Designing a nanobody against a DUF222 domain-containing protein

A surface that mixes positive charge with hydrophobic patches poses a double problem: a binder must cover the nonpolar groups without burying charged ones unpaired. The site considered here, on a DUF222 domain-containing protein from Actinomycetes, is such a surface, with arginines lying among leucines, alanines and a tryptophan.

The target sequence is: MTPDEVEVALARLAAQPDSRLSARADGDATSADAHLRAAVRLRDIAVVAERLQRDAVTAARAGGASWAHVGEALGISRQAAQQRFGTREPRDLAAQERLLGPVSRADEVAQLTLAGRAGWRPVASRHGEHVLTRDPQCWEVRRVSMLGPSALGGRDGWVLATTRFPDCFQVRPAT

The binder is a nanobody, which starts as: DVQLVESGGGLVQPGGSLRLSCAASESISEDDDMAWYRQGPGEQRELVAVIKGGGKSVYADSVKGRFTISRDNAKNMVYLLMSNLRPEDTAVYYCNRLDGGPWGQGTQVTVSS

The predicted pose of the binder on its target:
Amino acid sequence: MTPDEVEVALARLAAQPDSRLSARADGDATSADAHLRAAVRLRDIAVVAERLQRDAVTAARAGGASWAHVGEALGISRQAAQQRFGTREPRDLAAQERLLGPVSRADEVAQLTLAGRAGWRPVASRHGEHVLTRDPQCWEVRRVSMLGPSALGGRDGWVLATTRFPDCFQVRPAT
Amino acid sequence: DVQLVESGGGLVQPGGSLRLSCAASESISEDDDMAWYRQGPGEQRELVAVIKGGGKSVYADSVKGRFTISRDNAKNMVYLLMSNLRPEDTAVYYCNRLDGGPWGQGTQVTVSS
Repeated sequence: MTPDEVEVALARLAAQPDSRLSARADGDATSADAHLRAAVRLRDIAVVAERLQRDAVTAARAGGASWAHVGEALGISRQAAQQRFGTREPRDLAAQERLLGPVSRADEVAQLTLAGRAGWRPVASRHGEHVLTRDPQCWEVRRVSMLGPSALGGRDGWVLATTRFPDCFQVRPAT
Repeated sequence: DVQLVESGGGLVQPGGSLRLSCAASESISEDDDMAWYRQGPGEQRELVAVIKGGGKSVYADSVKGRFTISRDNAKNMVYLLMSNLRPEDTAVYYCNRLDGGPWGQGTQVTVSS
């Protein structure tokens, strides 16, 4: 995908209405208010894009990529890559939140499902850990690919709960 | 927070049974969800069984049908009855509230022939 094609794709994403507003935003693209709405959405896209990049670097490092290899791929030095991606933000938990982890990728779905059946819903994820919140509903949990057709849920009762590139974690009411 | 002390671990032969006990320092609310976890050699701590405030129990698939979690709120106790034990059940077992709190020292269960 060329840089110009990326720009067009991001502009379309920024113009997309949320589900409560339907498809009304595209008619306002030339007004000052429409430009400010796009600017706000593009700020939010930039925040998400940074998080996705960080997750992808973490996944590459877990797969054995050196910091030199990461730097080469991103067009920066090894030292810059390590400085930018080598530290992890502290996590503050709210009173109703609990951390599940450390947990391997192989074991995480089974552990999330057990916690979900006990009334804990995942709300945030990163490598090796998940933030859970208390929920009166009991939940089944699954992991699907962000690149697959099921990424956003919506079939058979599955809804998107949280993400960690390249995975989506979805929940469904447990019986 | 409530302090929890685990006991009842030991060495047992495959196929054997043990009952683990968890003593709470304060009254356990009938609404609190309580859980047993375990950590095997070189492994991460994992959730094994939960008993919800209403008495419903849920189990990891690896122990379903063999382990039973129970509680006695009048005595501030939580139990894990382990039956048909296997070498892979060897671990340090920990009790905690499901929504968290300090970890106790745990109790060692060793299943060896």

All structures and outcomes here reflect how a computational model sees the interface, and none is measured in a laboratory. Residues are numbered sequentially along each chain, without an antibody numbering scheme. In each round, a script makes substitutions in the best design so far, called the reference.

Round 1 makes R97K and G100L in CDR3, the binder's third variable loop, and the result is predicted to bind better. The starting design cannot be placed reliably on the target, but this one can. Binder L100 rests against target L99, while binder K97 only grazes target R98. Leucine offers a nonpolar surface that glycine lacks and makes the loop less flexible, which may explain the gain, although the two substitutions are not tested apart. This design becomes the reference.

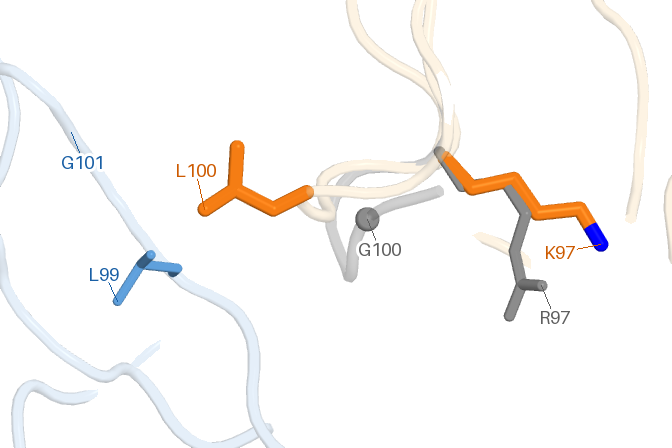
G100L and R97K near target L99 and G101, with the old binder laid onto the new pose, old side chains in gray, new ones in orange and target residues in blue. Here and below, any dashes link polar atoms that lie close in one sampled model; the text follows the consensus of the predictions, so the two can differ.

Round 2 pairs V58T in CDR2 with L100Y and ranks far lower, with no dependable binding arrangement. In the reference, binder V58 nestles against L114, R117 and A118 on a target helix. Threonine has a similar shape but brings a hydroxyl into that largely nonpolar contact, and tyrosine may be too bulky beside target L99. Either could be responsible, and neither is kept.

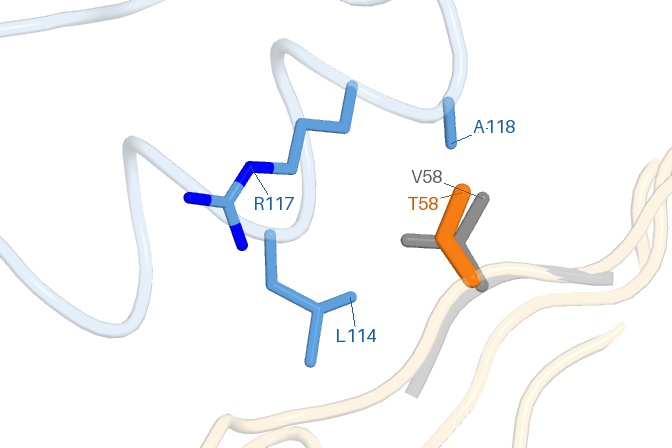
V58T beside target L114, R117 and A118.

In round 3, D31Q in CDR1 and K97Y are together predicted to diminish binding sharply. The reference has a backbone hydrogen bond between binder D31 and target R134, and a glancing contact between binder K97 and target R98. The variant cannot be placed with confidence. Neither old contact obviously demands a particular side chain, so the contacts leave this drop unexplained.

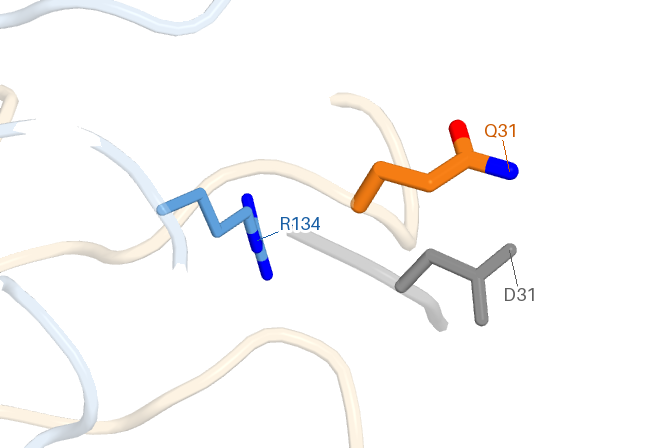
D31Q beside target R134.

Round 4 combines D33E, D99N and L100I, and the design is predicted to bind far worse, with its position unresolved. In the reference, D33 in the binder's CDR1 forms a hydrogen bond with target W120 and a salt bridge with target R134, while binder D99 pairs with target R98 and binder L100 leans on target L99. Glutamate keeps the charge of aspartate but reaches one carbon farther, which could misalign the contacts at position 33. The simultaneous CDR3 substitutions leave that an inference.

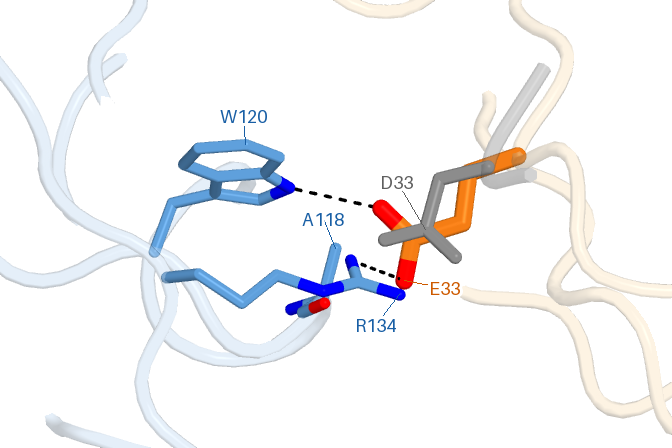
D33E among target A118, W120 and R134.

Round 5 tries D33R with L100V, a pair predicted to be very harmful. No reliable complex emerges. Arginine puts a positive charge where the binder's aspartate meets target R134, so repulsion is a plausible cause. Valine also has less reach than leucine toward target L99. The round 1 design remains the reference.

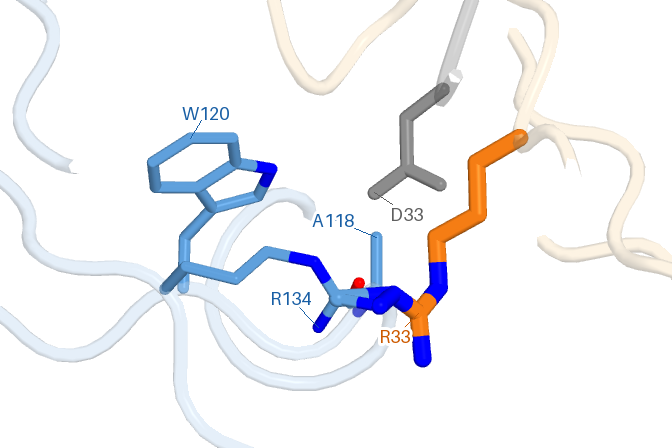
D33R among target A118, W120 and R134.

With D33A, K52W and Y59N, round 6 ranks far below the reference and yields no trustworthy placement. Alanine cannot make the side-chain bonds that binder D33 offers target W120 and R134. In CDR2, binder K52 lies against target A118 and hydrogen bonds to its backbone, a job that a bulky, rigid tryptophan may do poorly. Binder Y59 only brushes target L114, so it has less direct contact to lose.

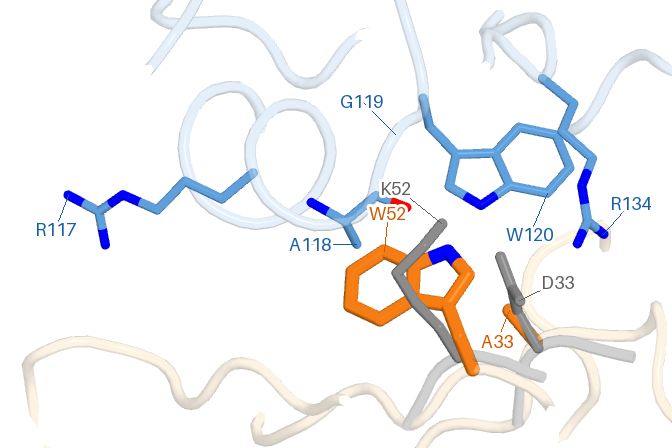
K52W and D33A, laid onto the reference pose, near target R117, A118, G119, W120 and R134.

Round 7 alters CDR3 with L98N, D99N and L100I, and predicted binding is much worse. In the reference, binder L98 sits against target W120 and makes a backbone hydrogen bond with target R98, while binder D99 and L100 meet target R98 and L99, respectively. A polar asparagine at position 98 probably covers the tryptophan ring poorly. With no settled structure for the variant, the share of each substitution is unknown.

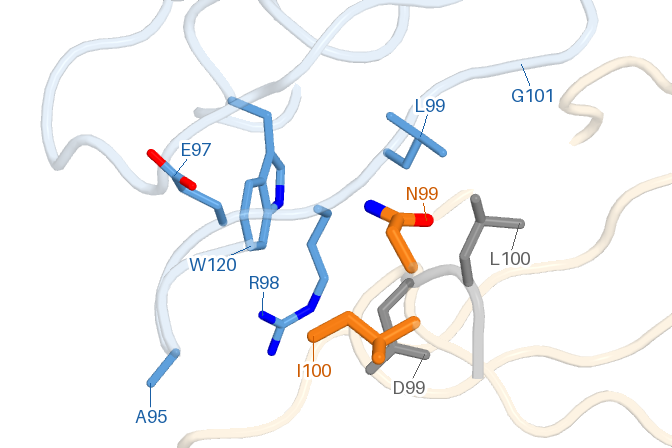
D99N and L100I, laid onto the reference pose, near target R98, L99, G101 and W120.

Round 8 introduces D99P and L100P, which are predicted to diminish binding greatly and leave the binder's position uncertain. They remove the carboxylate facing target R98 and the leucine facing target L99. Proline also restricts the backbone and has no amide hydrogen to donate, so consecutive prolines may keep CDR3 from lying along this target strand.

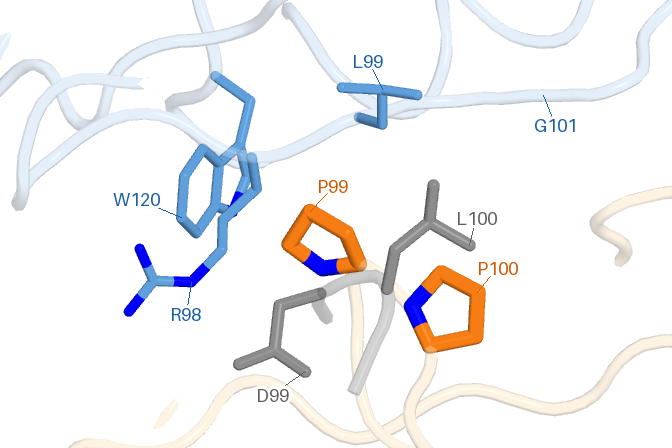
D99P and L100P near target R98, L99, G101 and W120.

V58A and L98N come together in round 9, and the design ranks far lower, without a credible fit to the target. Alanine shortens the side chain that covers target L114, R117 and A118, while asparagine replaces the leucine against target W120. Losing nonpolar surface in both places is a likely explanation, though either loss might suffice.

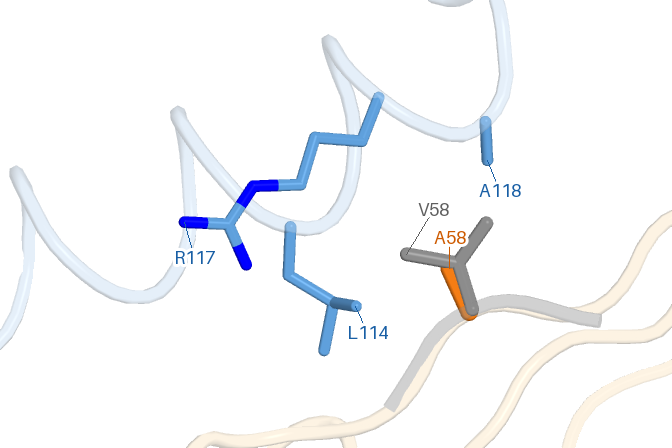
V58A, laid onto the reference pose, beside target L114, R117 and A118.

Round 10 makes D31N and K52N and is predicted to bind far worse, with no clear arrangement of the partners. Asparagine could in principle preserve the backbone hydrogen bond between binder position 31 and target R134. At position 52, however, it is much shorter than lysine and may fail to reach the backbone of target A118.

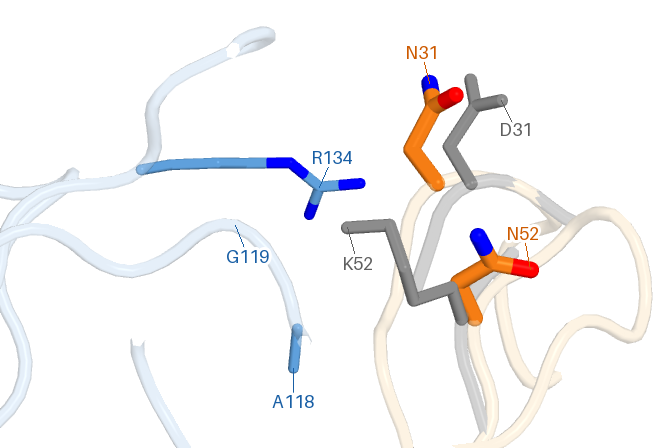
K52N and D31N, laid onto the reference pose, near target A118, G119 and R134.

In round 11, the combination of D33E, K56Y and L100V is predicted to be very harmful, and the complex is again poorly defined. Binder K56 in CDR2 only skims target R117 and C138, whereas binder D33 engages target W120 and R134 and binder L100 covers target L99. Every variant that replaces D33 has ranked far lower, which suggests that both its length and its charge matter, although it never changes alone.

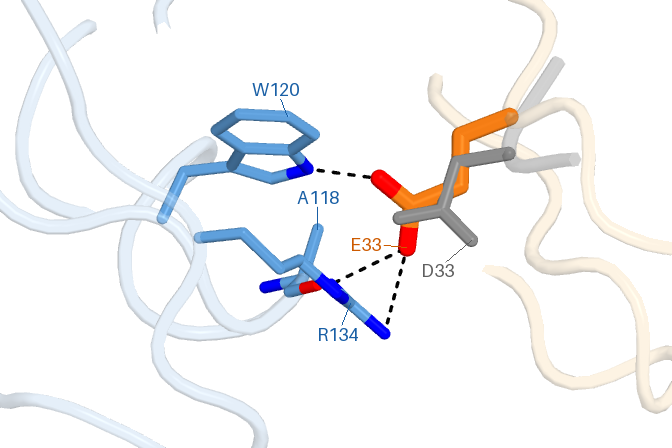
D33E with target A118, W120 and R134 nearby.

Round 12 tests D31T with V50K and ranks much lower, giving no reliable placement. Binder V50 in CDR2 touches the small, nonpolar target A118. Lysine would bring a long, charged side chain into that contact, probably at a high cost in crowding and lost water. Any effect of threonine on the backbone bond to target R134 cannot be separated out.

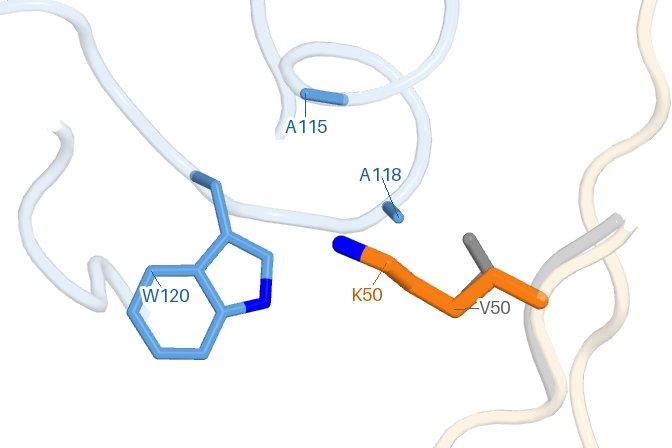
V50K, laid onto the reference pose, near target A115, A118 and W120.

Round 13 makes D31E and L100I, which are predicted to be harmless, ranking about level with the reference. Binder E31 keeps the backbone hydrogen bond to target R134, and binder I100 lies against target R98 instead of L99. Binder D99 gives up its contact and salt bridge with target R98 and settles on target L99, while L47 in the binder's framework gains a contact with target A115. That salt bridge therefore looks replaceable, and L100I alone becomes a less likely cause of the drops in rounds 4 and 7. The reference stays unchanged.

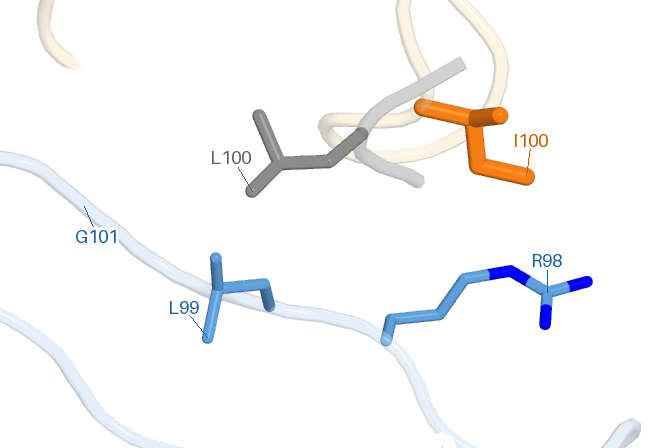
L100I near target R98, L99 and G101.

Round 14 combines D31E, V50W and V58W, and the variant is predicted to bind far worse, with no convincing position on the target. Since D31E is tolerated in round 13, suspicion falls on the tryptophans. Binder V50 and V58 both fit against the target helix around A118, where much larger rings would probably push the partners apart.

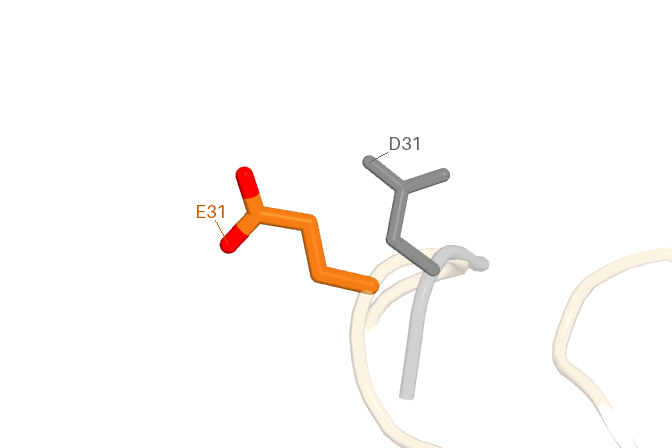
D31E, laid onto the reference pose, with no target residue close enough to be drawn.

Round 15 brings Y59F, K97Q and D99N, which together are predicted to boost binding greatly. Binder Q97 makes a backbone hydrogen bond with target R98, which the lysine only grazes. Binder N99 gives up the salt bridge to that arginine, but hydrogen bonds to the backbone of target L99 and G101 and rests against target L99. Binder L100 shifts from target L99 to R98, binder L98 also comes to lie against that arginine, and binder L47 meets target A115. Binder F59, like the tyrosine, hardly contacts target L114.

A neutral CDR3 segment seems to fit this strand more closely, though no single substitution can take the credit. D99N also appears in rounds 4 and 7, a reminder that a poor combination says little about each of its members. All three substitutions pass into the new reference.

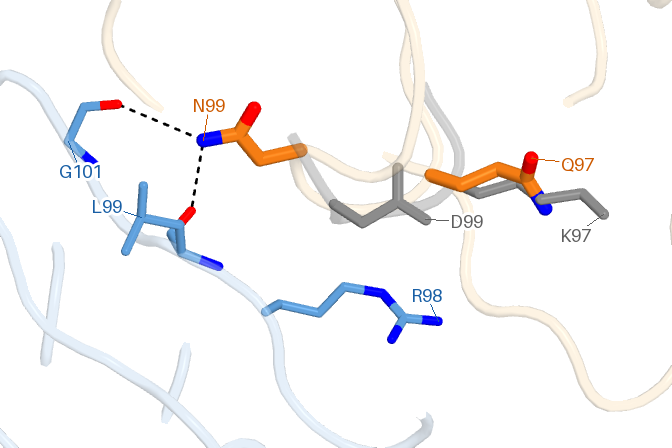
D99N and K97Q near target R98, L99 and G101.

Round 16 applies F59Y and L98M, a pair predicted to be helpful. The restored binder Y59 still only brushes target L114, and binder M98 lies against target R98 and W120, as the leucine does. The longer, more flexible methionine may fit those residues more snugly, but the unchanged contacts do not explain the gain. Both substitutions are kept.

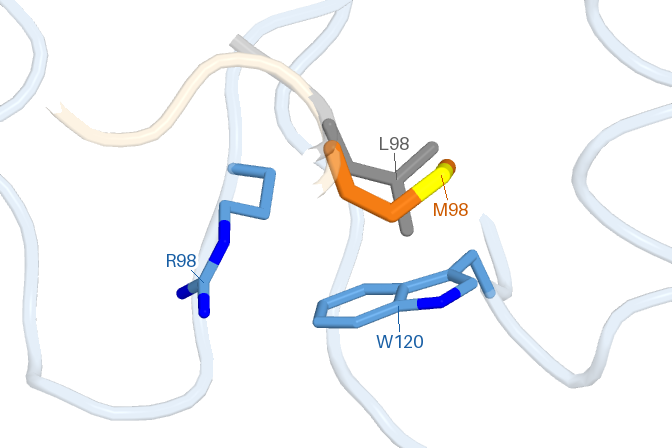
L98M beside target R98 and W120.

The round 16 design is the best overall. It ranks far higher than the start, has a confidently predicted interface, and differs from the start only by R97Q, L98M, D99N and G100L.

Its sequence is: DVQLVESGGGLVQPGGSLRLSCAASESISEDDDMAWYRQGPGEQRELVAVIKGGGKSVYADSVKGRFTISRDNAKNMVYLLMSNLRPEDTAVYYCNQMNLGPWGQGTQVTVSS

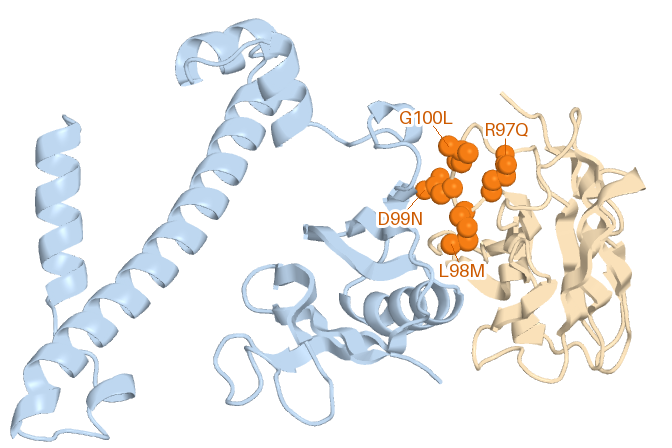
The whole final complex, with the target in pale blue, the binder in pale orange and the side chains that differ from the start as orange spheres.

For this target, the predictions favor an uncharged stretch of CDR3 that combines backbone hydrogen bonding with nonpolar contact. Binder Q97 and N99 bond to target R98 and L99, methionine or leucine at binder position 98 covers target W120, and leucine or isoleucine suits binder position 100. In CDR1 they favor aspartate at position 33, facing target W120 and R134, while position 31 accepts aspartate or glutamate.

Against the target helix, they favor compact valines at binder positions 50 and 58, with K52 reaching the backbone of target A118. The binder's framework adds modelled contacts that no substitution tests: Q44 with target P102, L47 with target Q111, L114 and A115, and a salt bridge from D61 to target R117. The changes to avoid, all inferred from combinations, are replacing binder D33 or K52, putting charge or bulk at position 50, altering the size or polarity of V58, making position 98 polar, and placing prolines at positions 99 and 100.